Mutating a nanobody against an Agrilactobacillus DUF5082 protein

The target is a DUF5082 domain-containing protein from Agrilactobacillus, possibly a single domain of it.

Target sequence: MNKIQQKAVRYAQMINGLVQNLEDNQSDLNGDFEKLKKAVETDTVADIPSDDYWAIQEHFQRGTDSYKDQLNKLKKTPAPARVAGTQFNLVSAYQDFVDGCQAMVDSMQDNRTISKSAFAAAEKAQDEASEKISKYIQKLTQLM

Starting nanobody sequence: EVQLVESGGGLVQAGGSLRLSCVASGITFNDLWLAWYRQPPGNERDWVATIVGEYTVEADSVKGRFTVSRDNAKNTLYLQMNSLEPEDTATYYCWDALRWIWGQGTLVTVSS

Predicted structure:
Amino acid sequence: MNKIQQKAVRYAQMINGLVQNLEDNQSDLNGDFEKLKKAVETDTVADIPSDDYWAIQEHFQRGTDSYKDQLNKLKKTPAPARVAGTQFNLVSAYQDFVDGCQAMVDSMQDNRTISKSAFAAAEKAQDEASEKISKYIQKLTQLM
Amino acid sequence: EVQLVESGGGLVQAGGSLRLSCVASGITFNDLWLAWYRQPPGNERDWVATIVGEYTVEADSVKGRFTVSRDNAKNTLYLQMNSLEPEDTATYYCWDALRWIWGQGTLVTVSS
Repeated sequence: MNKIQQKAVRYAQMINGLVQNLEDNQSDLNGDFEKLKKAVETDTVADIPSDDYWAIQEHFQRGTDSYKDQLNKLKKTPAPARVAGTQFNLVSAYQDFVDGCQAMVDSMQDNRTISKSAFAAAEKAQDEASEKISKYIQKLTQLM
Repeated sequence: EVQLVESGGGLVQAGGSLRLSCVASGITFNDLWLAWYRQPPGNERDWVATIVGEYTVEADSVKGRFTVSRDNAKNTLYLQMNSLEPEDTATYYCWDALRWIWGQGTLVTVSS
């Protein structure tokens, strides 16, 4: 395997890990996210037991930190020349996703209330970034 | 040793369907970057479809007609090919981007 192929393999391995991290964390966090979203939408956040509220917040923070670690790997892995532009765009979209995830955690207040507008804005930011991430991953697969 | 083996090619009438399989040995398929390529007679190898995790994408020329999927329990990548056209005639290859490994190919011939 020549040096160009080796670089492409290492980059593909990093992207595969990034995709696995996205899918695993989405699966892991989804139950708590749906519980919290329903409570926000029905104005029943106060009905969530205190221990459950803090457990959800910590769970979201762990997921966000996992995404932050993966973003650092994405930034540090040299990309093949043919995908350099797509790599740049993926980094930007992934950063927006991480910021949206952190904003979601930050919407959960110390007094066990959630700003409905902050929660909605954080969810929108995550969703928009996720669409871009999907688009750029698909483009990477075409160009590789 | 890691190997990819394609099967399911053959002769089919235009408008027909085929399902190609690519079976991996010596590895586990979980969360692989896998792709289908095709090489029409006398032409260069063209990208057809890719799967990475749950993300799939098909080339514009086959979108809506071809679907890539996988079954990790069987270490098998699939290409479902519907509404086949004579222009789809090619040798079809599977590819593992993580290891830079090609299969041997399976010939698909679509007659008028």

All structures and binding effects here come from computation, not measurement.

1. Does the nanobody mutant Thr50Val gain or lose affinity compared with the starting design, our first reference? Result: It is predicted to lose a great deal. In the reference, Thr50 of the binder's CDR2 loop rests against target Thr141; the mutant cannot be placed reliably on the target. Valine is similar in size but has no hydroxyl, which suggests that this polar group matters. Thr50 stays.

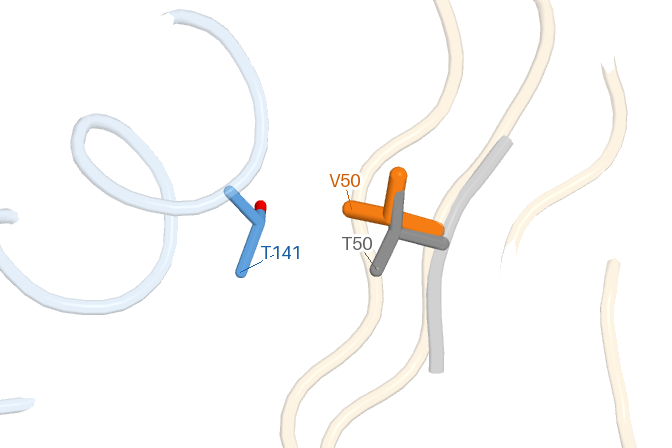
Thr50Val beside target Thr141, with the old side chain in gray, the new one in orange and the target in blue. Here and below, any dashes link polar atoms that lie close in one sampled model; only those that persist from model to model count as bonds in the text.

2. In which direction does Thr50Phe + Gly53Ser + Tyr55Trp + Leu98Glu shift affinity? Result: Downward; predicted affinity drops sharply, and the reference stands. Beforehand, binder Thr50 meets target Thr141, Tyr55 lies against target Val19, Ser134 and Ile137, and Leu98 in CDR3 covers target Ala12, Gln13 and Asn16. Gly53 makes little contact. No dependable complex emerges for the mutant. Extra bulk in CDR2 or the new charge could be responsible.

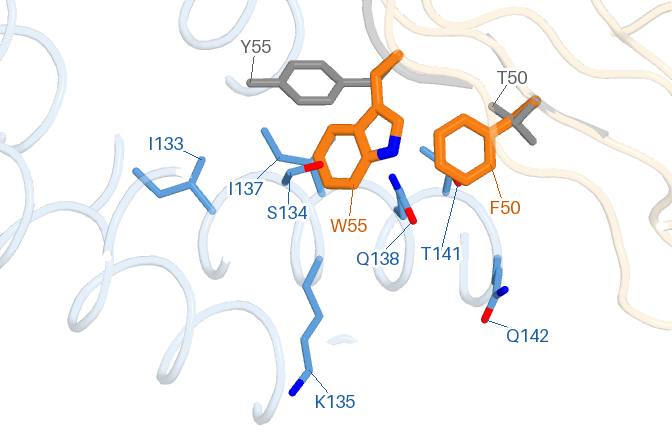
Tyr55Trp and Thr50Phe, laid onto the reference's pose, with target Ile133, Ser134, Lys135, Ile137, Gln138, Thr141 and Gln142.

3. If Gly53Gln + Val57Gln goes into the binder, is the complex more or less stable? Result: Much less stable, by prediction, so neither is kept. In the reference's CDR2, Gly53 grazes target Val19 and Glu23, and Val57 leans on target Gln138. Two long polar side chains may be hard to accommodate, but the mutant's placement is too uncertain to show which causes trouble.

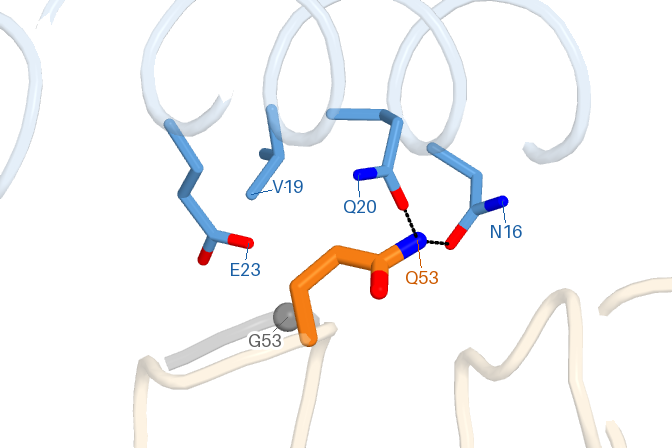
Gly53Gln with target Asn16, Val19, Gln20 and Glu23.

4. Does Asn30Ser + Trp33Phe cost us anything in binding? Result: Yes, predicted binding falls, and the mutant is dropped. In CDR1, Trp33 reaches target Ala12, Ile15, Leu140, Thr141 and Met144, whereas the smaller Phe33 misses Leu140 and Met144. Binder Asn30 has no steady contact, and Ser30 only brushes target Gln20. Reduced hydrophobic coverage in this particular mutant is a plausible cause, though the two mutations are not separated.

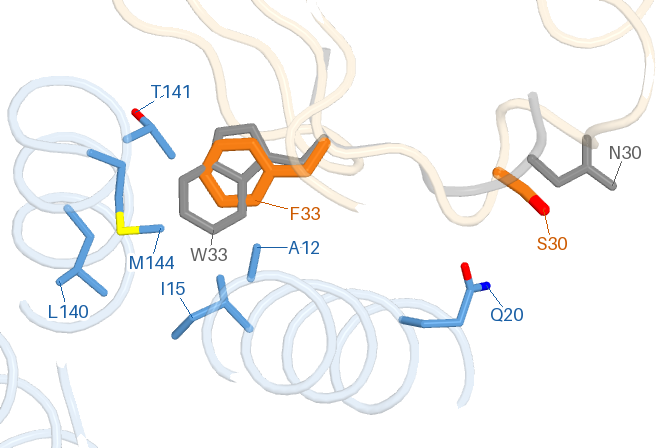
Trp33Phe and Asn30Ser with target Ala12, Ile15, Gln20, Leu140, Thr141 and Met144.

5. Is there any binding benefit from Asp31Tyr + Glu54Thr + Ala97Tyr + Trp100His? Result: None. The set is a large predicted liability and is discarded. In the reference, Asp31 meets target Gln20, Glu54 meets target Glu23, Ala97 skims target Val9 and Ala12, and Trp100 covers target Met1, Gln5 and Val9. The mutant has no well-defined binding mode. Crowding by the tyrosines or the smaller ring at position 100 might contribute.

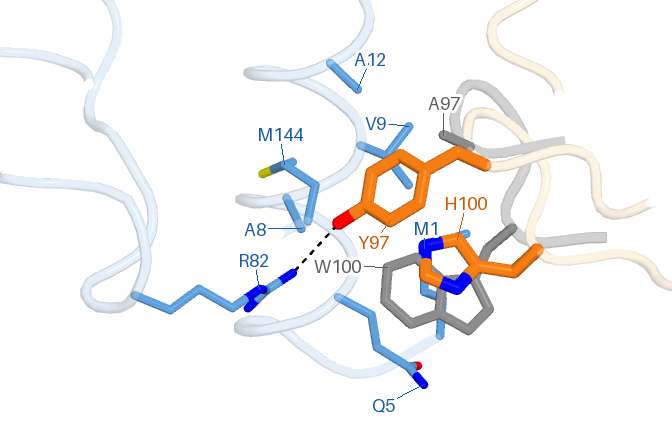
Trp100His and Ala97Tyr with target Met1, Gln5, Ala8, Val9, Ala12, Arg82 and Met144.

6. Does Asp31Thr + Thr50Asn + Leu98Met + Trp100Asn gain or lose affinity against the reference? Result: It loses heavily in the prediction, and the reference is unchanged. All four original residues touch the target, and no trustworthy arrangement is found for their replacements. Removing the binder's broad Trp100 ring from target Met1, Gln5 and Val9 is one suspect; disturbing the fit of Thr50 against target Thr141 is another.

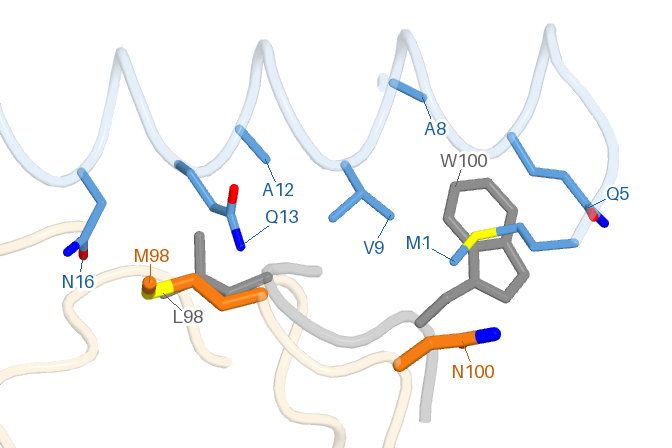
Leu98Met and Trp100Asn with target Met1, Gln5, Ala8, Val9, Ala12, Gln13 and Asn16.

7. Which way does Asp31Asn + Leu98Asn move affinity? Result: Upward; affinity is predicted to rise, and this mutant becomes the reference. Binder position 31 trades packing against target Gln20 for a backbone hydrogen bond to target Asn16. Position 98 trades packing against target Ala12, Gln13 and Asn16 for a backbone hydrogen bond to Gln13. Binder Trp33 also gains a backbone bond to target Asn16. Together, the asparagines seem to let CDR1 and CDR3 settle against the amide side chains of this helix.

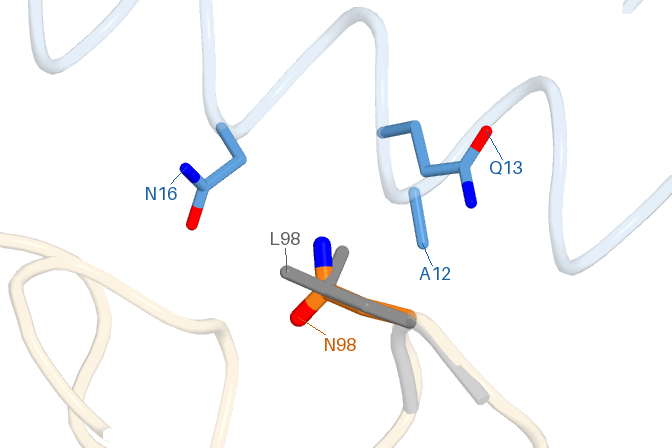
Leu98Asn with target Ala12, Gln13 and Asn16.

8. With Trp33Phe + Glu58Tyr + Arg99Asn + Trp100Asp, is the complex more or less stable? Result: It is computed to be far less stable, so the reference stays. Binder Glu58 and Arg99 have little contact to lose, but Trp33 covers the patch around target Ile15 and Met144, and Trp100 lies on target Gln5, Ala8 and Val9. A short, charged aspartate probably suits that largely nonpolar spot poorly, though there is no reliable mutant complex to confirm it.

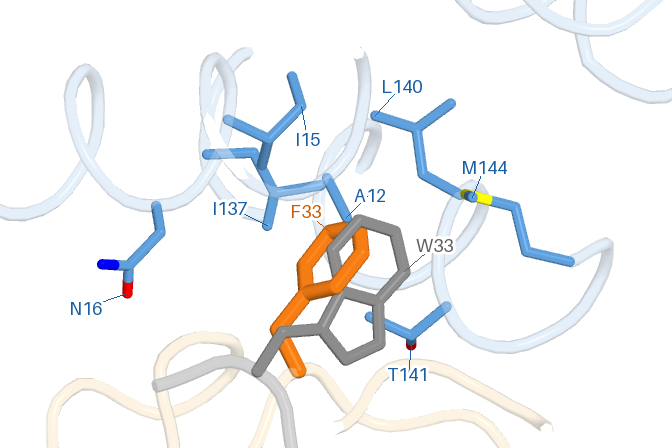
Trp33Phe with target Ala12, Ile15, Asn16, Ile137, Leu140, Thr141 and Met144.

9. Does Leu32Pro + Val52Ser carry a cost in binding? Result: Yes, a large predicted one, and both are left behind. Binder Leu32 hardly reaches target Asn16, while Val52 sits against target Val19. The mutant finds no convincing fit. Proline may distort the backbone beside binder Trp33, and serine would give up a hydrophobic pairing.

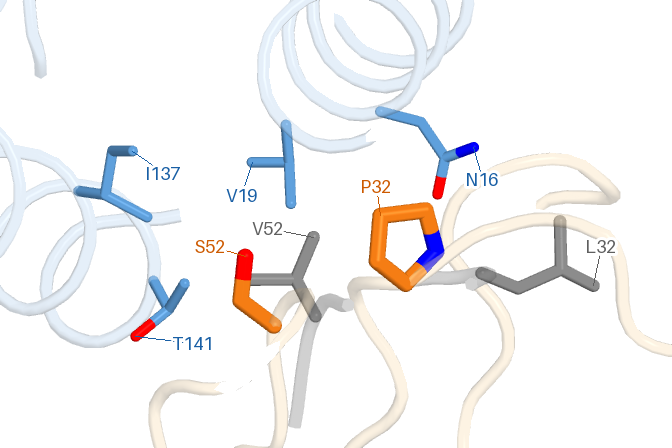
Val52Ser and Leu32Pro, laid onto the reference's pose, with target Asn16, Val19, Ile137 and Thr141.

10. Any binding benefit from Glu54Ser? Result: Yes, a predicted benefit, and Ser54 joins the reference. Glu54 in CDR2 makes a backbone hydrogen bond to target Glu23, but also holds its negative charge close to that acidic side chain. Serine keeps the backbone bond, removes the like charge and adds a hydrogen bond of its own to Glu23. This mutation earns the credit alone, probably by replacing repulsion with a favorable polar contact.

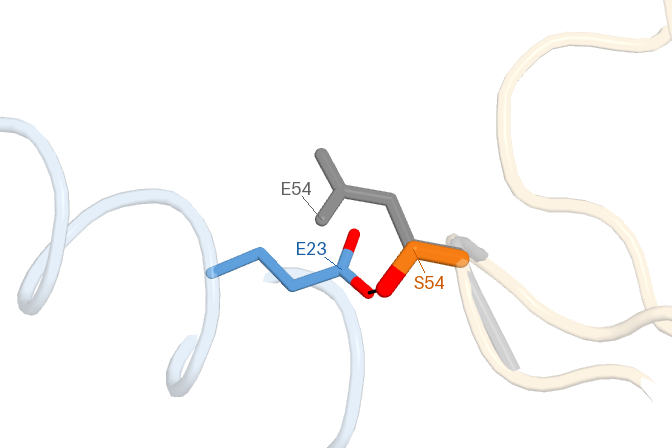
Glu54Ser with target Glu23.

11. Does Gly53Val + Tyr55Phe gain or lose affinity? Result: It gains predicted affinity, and both CDR2 mutations are carried forward. Where glycine makes only glancing contact, Val53 presses against target Val19, Gln20 and Glu23. The ring at position 55 keeps target Ser134 and Ile137 and exchanges Val19 for Gln138. Binder Val52 now also meets target Asn16, and binder Asn98 fits closer to target Gln13. Better filling of the interface is a likely reason, with neither mutation isolated.

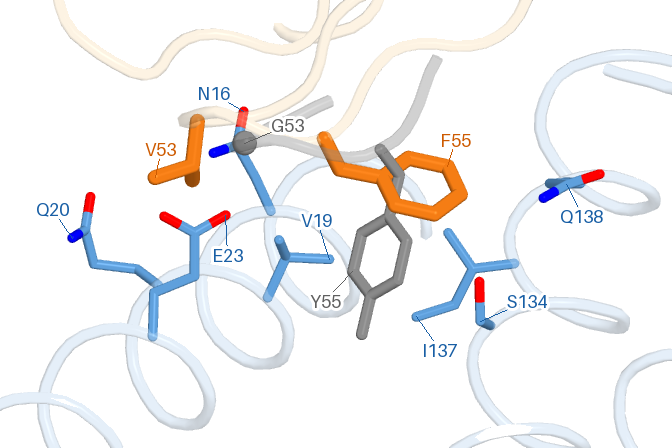
Tyr55Phe and Gly53Val with target Asn16, Val19, Gln20, Glu23, Ser134, Ile137 and Gln138.

12. In which direction does Trp33Ile + Asn98Tyr shift affinity? Result: Steeply downward in the prediction; the reference holds. Binder Trp33 supplies broad packing and a backbone hydrogen bond to target Asn16, while Asn98 bonds to target Gln13 and Asn16. The mutant's contacts cannot be assigned with confidence. Isoleucine may be a poor substitute for a flat ring, and tyrosine may be too large for the polar site.

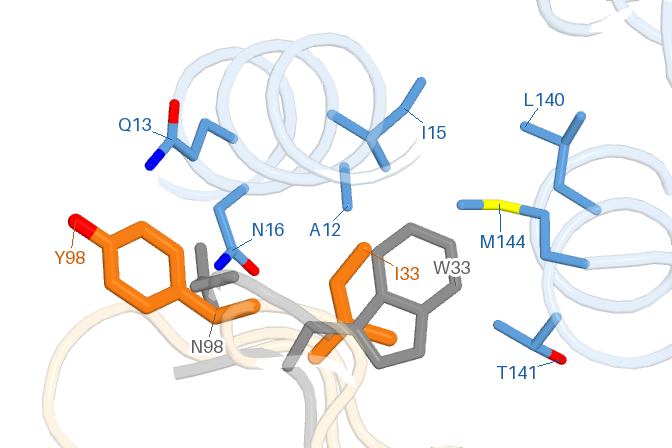
Trp33Ile and Asn98Tyr with target Ala12, Gln13, Ile15, Asn16, Leu140, Thr141 and Met144.

13. If Leu32Gly + Trp33Phe + Val52Ile + Val57Ala goes in, is the complex more or less stable? Result: More stable, as modelled, and all four enter the reference. Phe33 gives up target Leu140 but retains Ala12, Ile15, Thr141 and Met144, and packs against Asn16 while keeping its backbone bond there. Binder Gly32, Ile52 and Ala57 keep their predecessors' partners. Framework Trp47 gains contact with target Thr141, and binder Asn31 loses its packing against target Gln20. Phe33 covers more here than in mutant 4, so its value may depend on its neighbors.

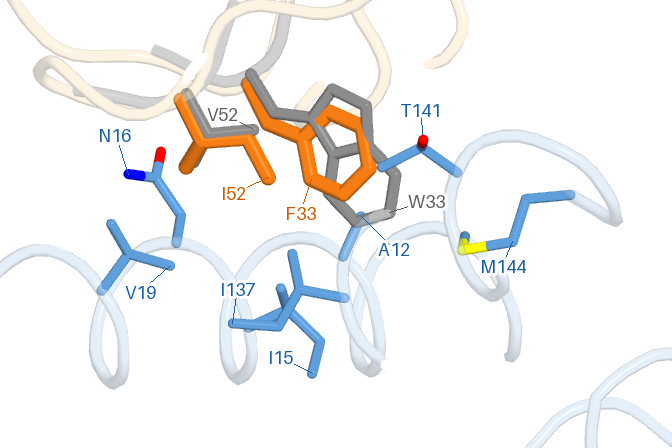
Trp33Phe and Val52Ile with target Ala12, Ile15, Asn16, Val19, Ile137, Thr141 and Met144.

14. Does Asn98Thr cost us anything? Result: No cost; predicted binding holds about level, and the reference keeps Asn98. Threonine preserves the backbone hydrogen bond to target Gln13 and loses the bond to target Asn16, but nestles against both residues and Ala12. The added packing appears to offset the missing bond.

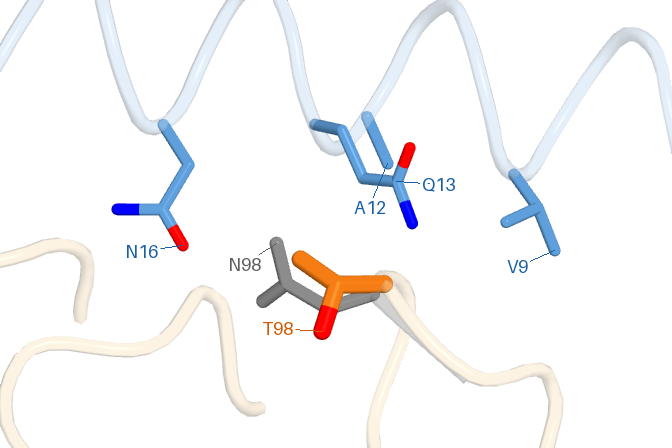
Asn98Thr with target Val9, Ala12, Gln13 and Asn16.

15. Is any binding benefit expected from Gly32Trp + Val53Ile? Result: None. The pair is a severe predicted liability and is not kept. Binder position 32 still just brushes target Asn16, and position 53 still meets target Val19, Gln20 and Glu23, so direct contacts do not explain the drop. Elsewhere, binder Asn31 loses a hydrogen bond to target Gln20, Phe33 its packing against target Asn16, and framework Tyr37 a bond to the backbone of target Met144. The added bulk may shift how the binder sits.

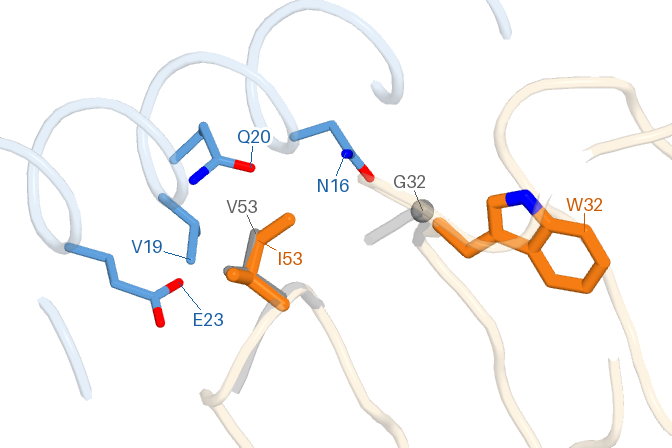
Val53Ile and Gly32Trp with target Asn16, Val19, Gln20 and Glu23.

16. Does Gly32Ala gain or lose affinity? Result: Neither; predicted affinity is roughly conserved, and Gly32 stays. Both residues make only marginal contact with target Asn16, although binder Asn98 gains packing there in the mutant. This CDR1 position seems to have room for a methyl group without profiting from it.

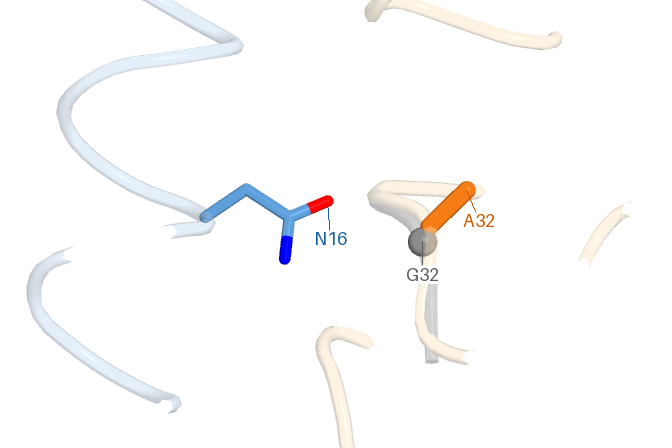
Gly32Ala with target Asn16.

17. Which way does Gly32Thr + Ile52Leu + Phe55Tyr + Trp100Leu move affinity? Result: Downward; predicted affinity falls a long way, and the reference remains. Binder Thr32 stays marginal, Leu52 adds target Ile15, Tyr55 bonds to target Ser134, and Thr56 gains a backbone bond to target Gln138. However, position 55 loses its backbone bond to target Glu23, and Leu100 misses target Ala8. Binder Phe33 also stops packing against target Ile15 and Asn16, as does Trp47 against target Thr141. These losses apparently outweigh the new contacts.

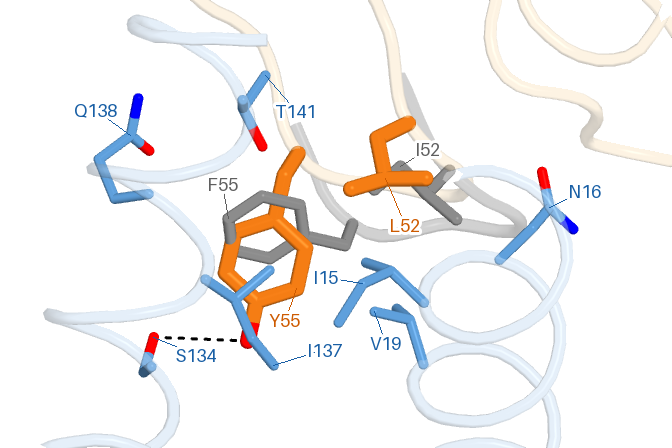
Phe55Tyr and Ile52Leu with target Ile15, Asn16, Val19, Ser134, Ile137, Gln138 and Thr141.

The best design overall is mutant 13, predicted to bind far better than the start. It carries Asp31Asn + Leu32Gly + Trp33Phe + Val52Ile + Gly53Val + Glu54Ser + Tyr55Phe + Val57Ala + Leu98Asn.

Final nanobody sequence: EVQLVESGGGLVQAGGSLRLSCVASGITFNNGFLAWYRQPPGNERDWVATIIVSFTAEADSVKGRFTVSRDNAKNTLYLQMNSLEPEDTATYYCWDANRWIWGQGTLVTVSS

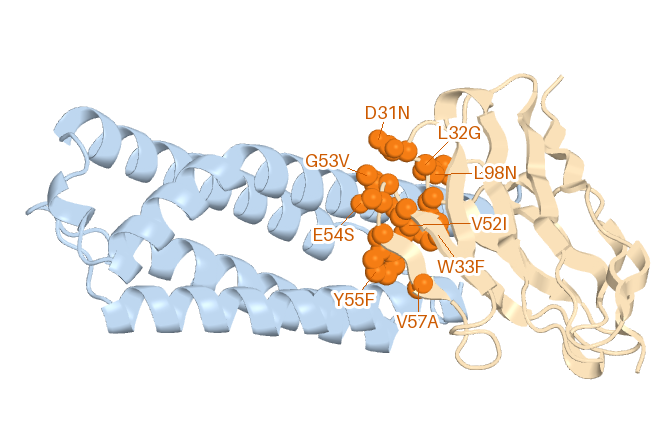
The final complex, with the target in pale blue, the binder in pale orange and side chains that differ from the start as orange spheres.

What does this target want from a binder? The predictions favor aromatic rings against its helices: Phe33 over target Ala12, Ile15, Thr141 and Met144, Phe55 against target Ser134, Ile137 and Gln138, and Trp100 over target Met1, Gln5, Ala8 and Val9. Branched hydrophobic residues, Ile52 and Val53, suit the area around target Val19. Binder Thr50 offers a hydrogen bond to target Thr141, with binder Tyr37, Trp47 and Trp95 supporting that end of the site.

The polar positions favor small, neutral hydrogen-bonding residues: Asn31 facing target Asn16 and Gln20, asparagine or threonine at 98 facing target Gln13, and Ser54 facing target Glu23. Glycine and alanine serve about equally at binder position 32.

The clearest things to avoid are a negative charge beside target Glu23 and valine in place of binder Thr50. Evidence from combined mutations, which is less certain, also argues against replacing binder Trp100, removing the ring at 33, placing proline or tryptophan at 32, or putting glutamate or tyrosine at 98.